The target is a phage tail assembly protein from Spirochaetales, or possibly one domain of it.

Target sequence: MKTFYLKHPVSLGERTITELTLQDPHVRHLMRTDAYGVNTIAADVALCSALSGESEALLANLHIEDWALIRVELQKIYAVFFGVKAEMENNADEQNPTKAAD

The starting binder, an 85-residue minibinder: SKELEAAIAKVKAKLDALTPGSRKRLIPIGLQLFRDRKAMFQRKLSDLLASGSNSKAARKRIRYLKKMISDSQHHIDFLKEEAKQ

The two are predicted to dock like this:
């Protein structure tokens, strides 16, 4: 579960949000993307909609600065599905978090 | 390589459990993930080799990076075959 505090509040009609919370992903969330083309922004917005409970139409109004941060989180979700650990920031020698243990 | 085969089998099981649409979408995403991972390890190996170090730690790290490149390539090859279905 991860909450984004939007730099640019987003609205559709009378609904305005200032934050967006993505739930823990399950297969049912991935299935929400079946209607969209491979590797499209529309498919990523559909996944974000499934995880947040916000409509795709509202999310299509997100400022690209906020969307960029959200996309990083979506990429982590895909990495978990494929068994790729997020330790890659340190190049995951996993000799350990050298910063912490050395 | 037994750990690698188990990891690939887990990915295969996850892909086989998806609807055809989700499977078709996720395979290209997985390909890109492992290609980026392979490229990252290749850059690190290149930098390490350019450093000229011949220490025991450097040799161990070279072996590790080569293994990670190879493992990433095996994942890529697996996903390319899955895409043919």
């Amino acid at each position: 579960m991860k909450t984004f505090y939007l730099k640019h509040p987003v609205s559709l009609g009378e609904r305005t949000i200032t934050e967006l919370t993505l739930q823990d992903p399950h297969v049912r969330h991935l299935m929400r993307t079946d209607a969209y083309g491979v590797n499209t922004i529309a498919a990523d917005v559909a996944l974000c909609s499934a995880l947040s409970g916000e409509s795709e139409a509202l999310l299509a109004n997100l400022h690209i600065e906020d969307w960029a941060l959200i996309r990083v989180e979506l990429q982590k979700i895909y990495a978990v599905f494929f068994g790729v650990k997020a330790e890659m920031e340190n190049n995951a020698d996993e000799q350990n978090p050298t910063k912490a243990a050395d | 390589s037994k750990e690698l085969e188990a990891a690939i089998a887990k990915v295969k099981a996850k892909l086989d459990a998806l609807t055809p649409g989700s499977r078709k979408r996720l395979i290209p995403i997985g390909l890109q993930l492992f290609r980026d991972r392979k490229a990252m390890f290749q850059r690190k190996l290149s930098d390490l080799l350019a450093s000229g170090s011949n220490s025991k730690a450097a040799r161990k790290r070279i072996r590790y990076l080569k293994k990670m490149i190879s493992d990433s390539q095996h994942h890529i090859d697996f996903l390319k075959e899955e895409a043919k279905q």

The site spans helices and loops. Initially, the binder's first two helices and connecting loop cover the target's Y78, F81 and F82 and reach its D34, V38 and V84. All structures and binding effects here are computed, and none is measured. Each trial mutates the baseline, the best design so far.

Binder F41, in helix 2, grazes target N91, while binder L79, in helix 3, rests against target F82. Is predicted binding enhanced by F41L with L79F? No, it is diminished, and no reliable pose emerges. The new ring may crowd F82, but either mutation could be responsible.

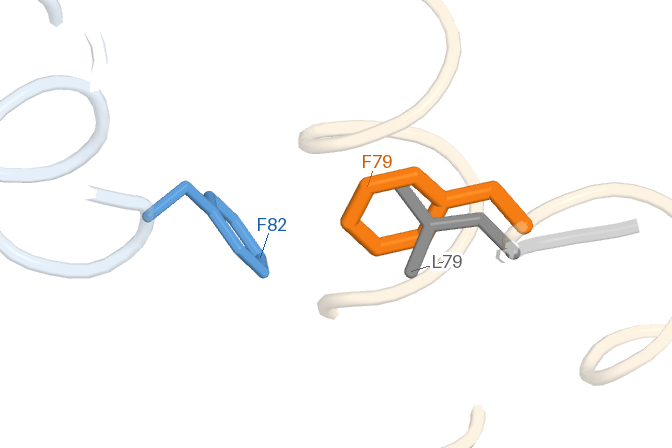
L79F beside target F82, with the old side chain gray, the new one orange and target residues blue. Each close-up shows one of several predicted models, with close polar atoms joined by dashes; the text counts only contacts that most of the models share.

Binder S22, in helix 2, hydrogen-bonds to target D34 through both backbone and side chain. Will the target be bound less tightly after S22A? No, more tightly in the prediction, so this becomes the baseline. The backbone bond survives, and binder R25 gains a salt bridge to target D44. Alanine may steady the helix enough to outweigh the lost hydroxyl.

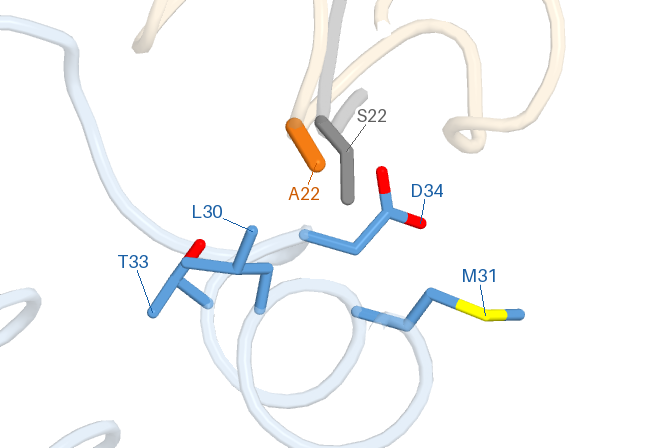
S22A near target M31, T33 and D34.

Besides pairing with D44, that helix 2 arginine touches target A43 and hydrogen-bonds to target Y78. R25Y: keep or toss, binding-wise? Either. Predicted binding is unaffected, and the baseline stands. Tyrosine hydrogen-bonds to D44 and Y78 and lies against target T33, V38, N39 and A43, perhaps making up in packing what it loses in charge.

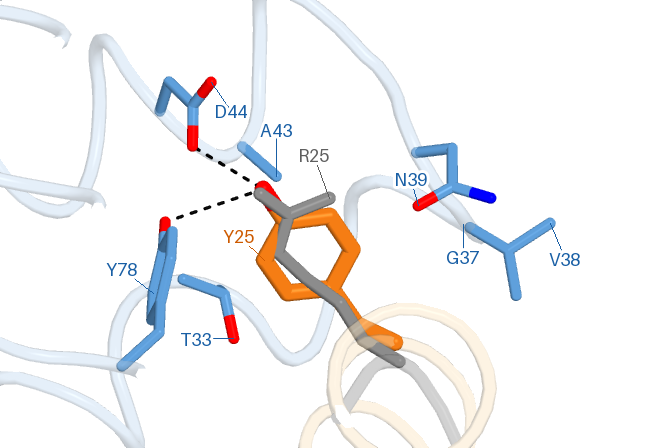
R25Y among target T33, V38, A43, D44 and Y78.

In helix 2, binder A22 bonds to target D34 through its backbone, and binder R37 forms a salt bridge with target E87. Does A22P with R37Y enhance binding? No, predicted binding falls sharply, with no dependable pose. Proline lacks the backbone NH that probably serves D34, though the tyrosine may share the blame.

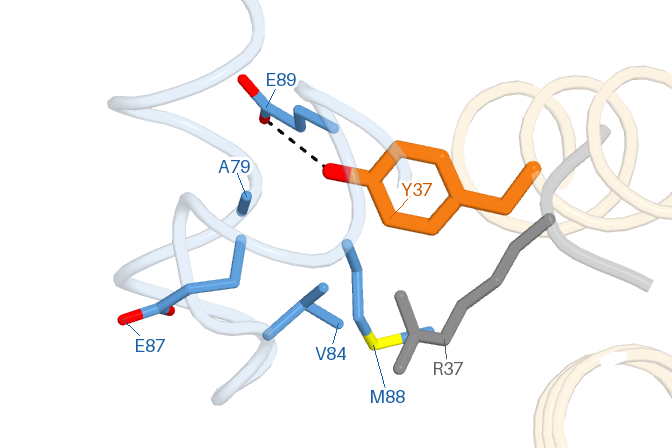
R37Y near target V84, E87 and M88.

Binder L15, in helix 1, leans on target F81. Will the target be held less tightly after L15E? Yes, far less tightly by prediction, and the model cannot place the binder with confidence. Burying a carboxylate against an aromatic ring is probably too costly.

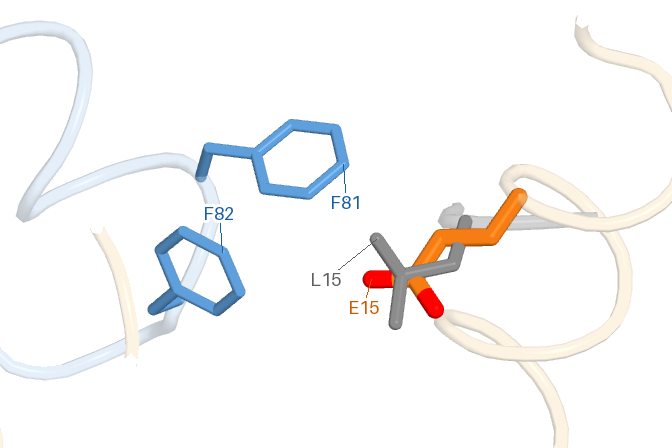
L15E beside target F81 and F82, with the variant laid onto the earlier design's pose.

Binder L33, in helix 2, nestles against target Y78, A79 and F82. L33R: keep or toss? Toss; predicted binding worsens greatly, leaving no trustworthy pose. A long, charged side chain seems ill suited to this nonpolar surface.

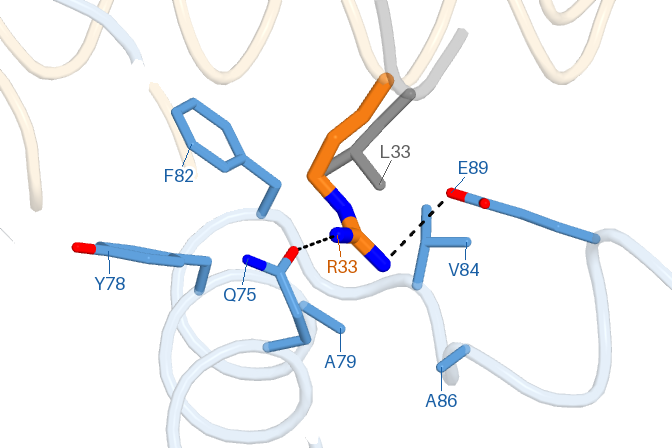
L33R near target Y78, A79, F82 and V84.

Binder L26, in helix 2, contacts target Y78 and F82, while binder R61, in helix 3, makes a salt bridge and a backbone hydrogen bond with target E94. Is binding enhanced by L26R with R61F? No, it is predicted to be much diminished, and the pose is uncertain. Charge among the aromatic rings is a plausible cause, but the mutations are not separated here.

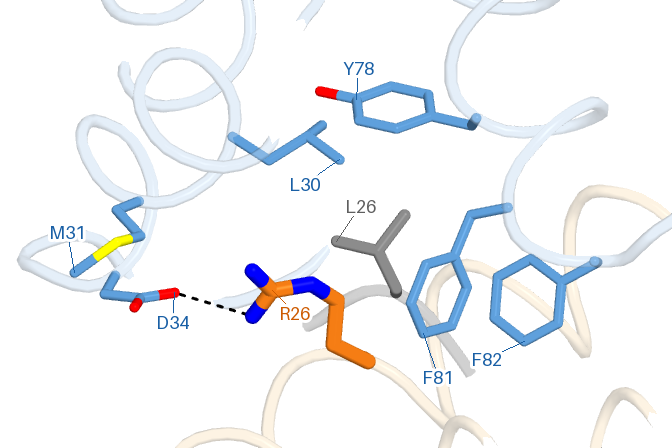
L26R near target L30, Y78, F81 and F82.

Binder K44, in helix 2, also pairs with target E94. Will K44L loosen the hold on the target? No, the predicted hold is about equally tight, and the baseline stays. Leucine finds no lasting partner, suggesting that the salt bridge adds little.

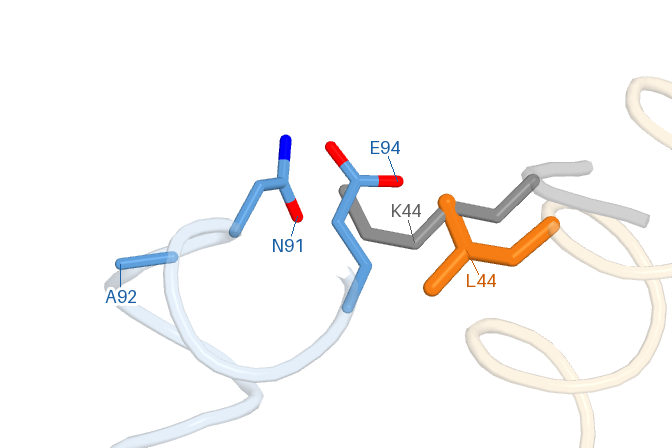
K44L near target N91, A92 and E94.

K44R instead preserves the positive charge that pairs with target E94. Keep or toss? Either; computed binding hardly moves, so lysine remains. Arginine makes no steady contact either, which again points to a dispensable ion pair.

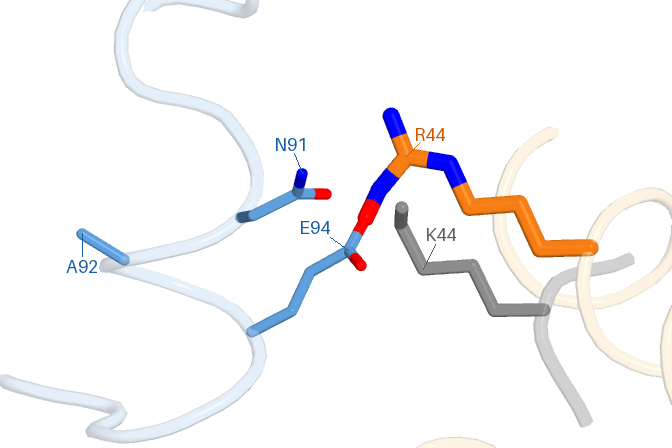
K44R near target N91, A92 and E94.

Binder A57, in helix 3, has no regular contact with the target. Does A57S enhance binding? No, the prediction is essentially unaltered, and the mutation is dropped. Serine likewise stays clear, so its hydroxyl presumably has nothing to offer.

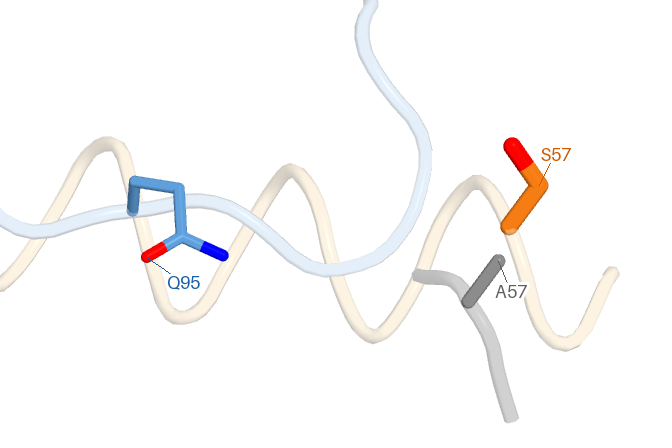
A57S near target Q95.

Binder R61 still holds target E94 by side chain and backbone. Will the target be bound less tightly after R61S? No, about as tightly in the model, leaving the baseline unchanged. Serine loses these contacts, and binder K44 lets go of E94 too. Losing R61 is thus tolerable, which strengthens the suspicion against L26R without clearing R61F.

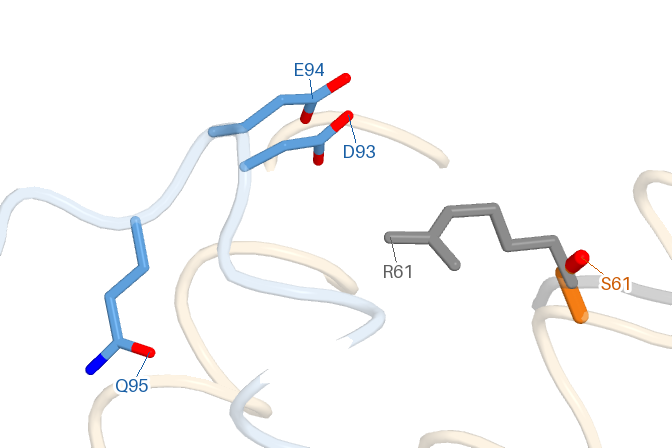
R61S near target D93, E94 and Q95.

Binder I29, in helix 2, sits against target Y78. I29T: keep or toss? Toss; predicted binding worsens. Threonine still touches Y78, but binder L26 loses target F82 and binder T19 loses target M31. The smaller, more polar side chain probably covers the ring less well.

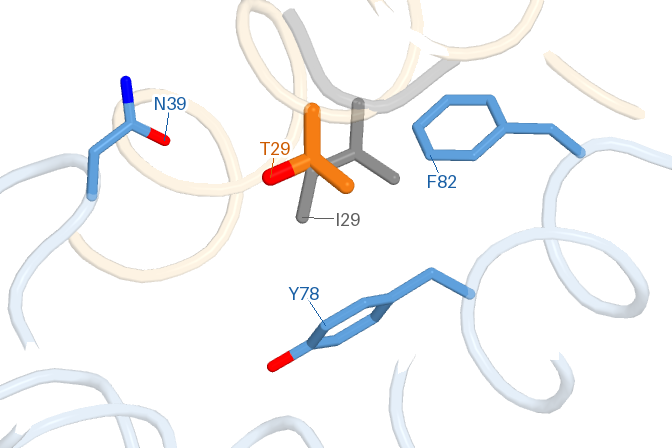
I29T near target N39, Y78 and F82.

Binder R37 lies against target E87 and pairs with its charge. Is binding enhanced by the R37E variant? Yes, predicted binding is enhanced, giving a new baseline. The pose shifts, and glutamate nestles against target V84 and A86 while hydrogen-bonding to the backbone of target K85 and A86. Backbone NH groups suit a carboxylate and may anchor this loop better than an exposed salt bridge does.

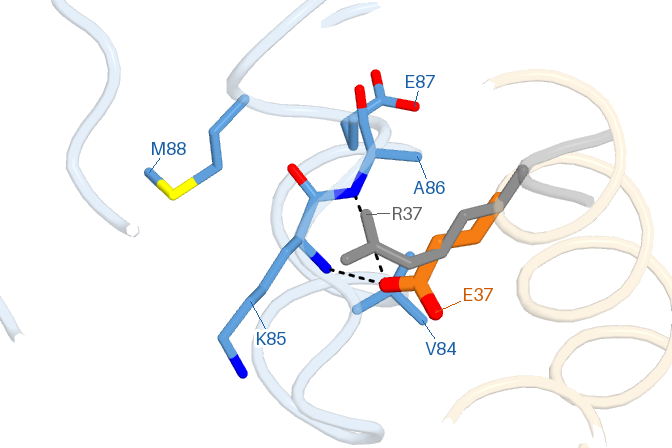
R37E beside target V84, K85, A86 and E87.

Binder T19, in the loop, touches target M31 and hydrogen-bonds to target D34. Binder R25 now contacts target A43 and hydrogen-bonds to target T33 and Y78. Will T19P with R25H weaken binding? No, it is predicted to tighten, and both carry forward. Proline rests on M31 and D34, while histidine keeps the Y78 bond and fits against target T33, T40 and A43. The backbone of binder G21 gains a bond to D34. A stiffer loop or a snugger ring could explain the gain.

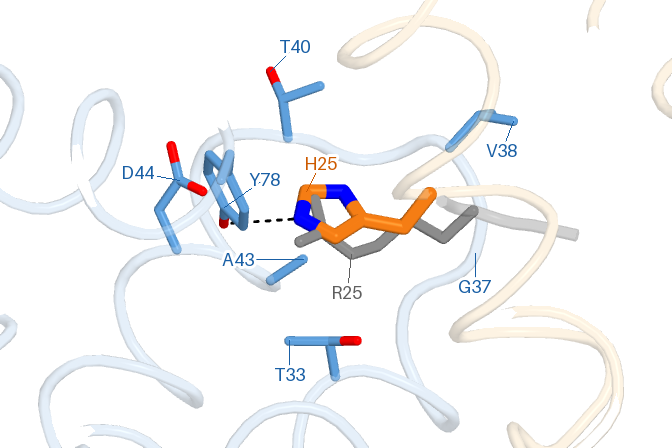
R25H among target T33, T40, A43 and Y78.

Neither binder P28, in helix 2, nor binder L65, in helix 3, touches this baseline's target consistently. P28S with L65R: keep or toss? Keep; predicted binding improves, and both join the baseline. Serine hydrogen-bonds to target N39, and arginine forms a salt bridge with target E94. Removing proline may also relax the helix, but the credit cannot be divided.

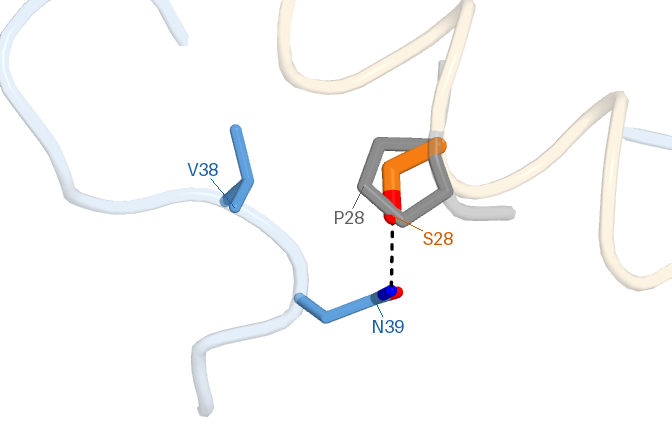
P28S beside target V38 and N39.

At the start of helix 2, binder G21 bonds through its backbone to target D34, and farther along, binder M40 rests on target E87. Does G21Y with M40A enhance binding? No, predicted binding is greatly diminished. Tyrosine keeps the backbone bond and leans on D34, but alanine hardly reaches E87, and binder L18 loses target F81. Either added bulk or lost packing could be at fault.

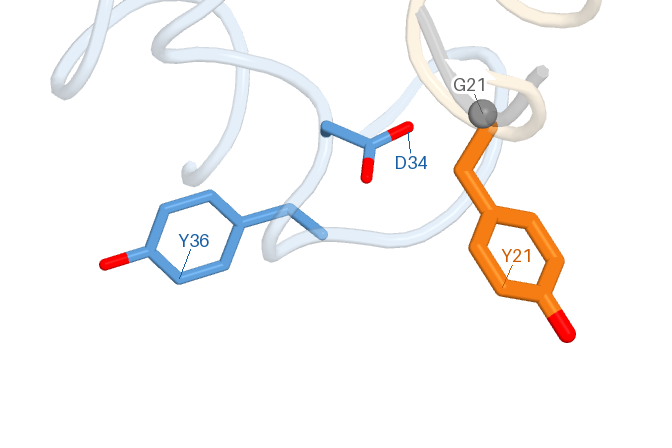
G21Y near target D34 and Y36.

Binder P19 lies on target M31 and D34, while binder K24, in helix 2, only brushes target V38. Will the target be bound less tightly after P19T with K24R? No, about equally tightly by prediction, and neither is kept. Threonine regains its D34 hydrogen bond but loses M31, and arginine still just skims V38. Proline therefore seems optional, unless the mutations offset each other.

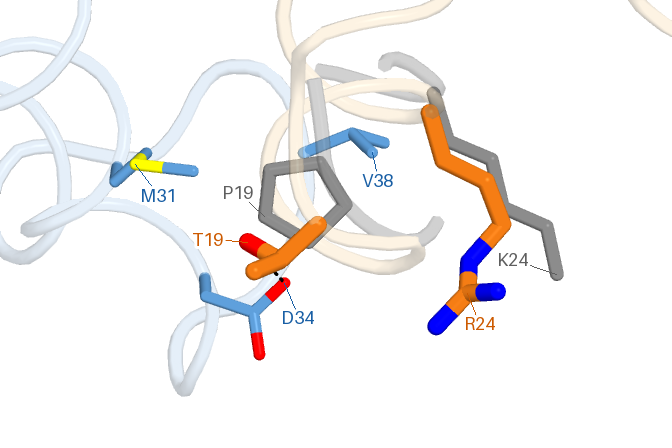
P19T and K24R near target M31, D34 and V38.

Binder K60, in helix 3, hydrogen-bonds to the backbone of target Q95. K60Y: keep or toss? Either; predicted binding is much the same, so the baseline holds. Tyrosine settles against target E94, and binder Y64 and R65 reach target E89, while binder M40 loses target E87. These exchanges appear to cancel.

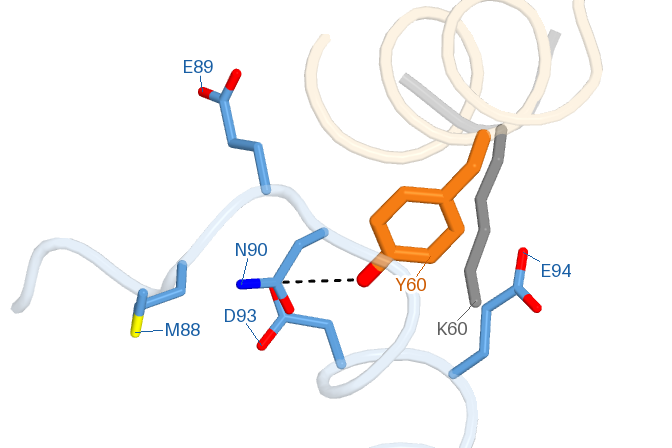
K60Y near target E89, D93 and E94, with the old binder laid onto the new pose.

The best design carries T19P, S22A, R25H, P28S, R37E and L65R. It is predicted to bind far better than the start, with a confidently modelled interface.

Final sequence: SKELEAAIAKVKAKLDALPPGARKHLISIGLQLFRDEKAMFQRKLSDLLASGSNSKAARKRIRYRKKMISDSQHHIDFLKEEAKQ

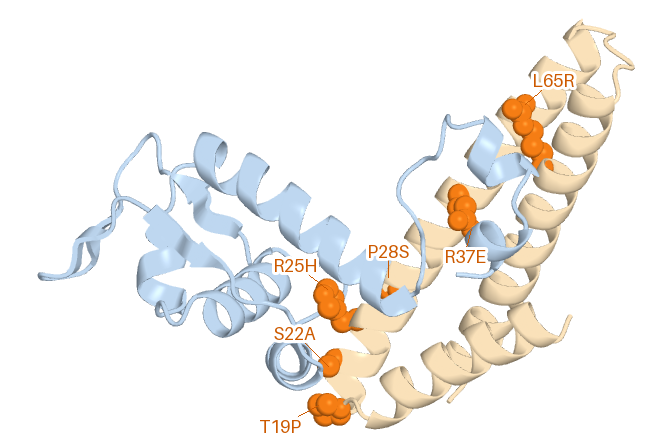
The final complex, with the target pale blue, the binder pale orange and side chains that differ from the start as orange spheres.

The predictions chiefly favor nonpolar cover for the target's Y78, F81 and F82. Binder L15, I29 and L33 have the clearest support, with V11, L18, L26, F34 and L79 completing the surface. Charged or smaller polar replacements here are best avoided.

Around that patch, the predictions favor well-placed hydrogen bonds. Target D34 takes the backbone of binder positions 21 and 22, where glycine and alanine serve well. Tyrosine at 21 and proline at 22 are suspect, though each is tested only in a pair. Binder position 25 suits side chains that both pack and hydrogen-bond to target Y78, and position 37 suits a glutamate directed at the backbone of target K85 and A86. Binder S28 beside target N39 and binder R65 beside target E94 are favored together. Contacts from binder positions 44, 60 and 61 to the target's acidic tail appear expendable, and are no reason to disturb the hydrophobic center.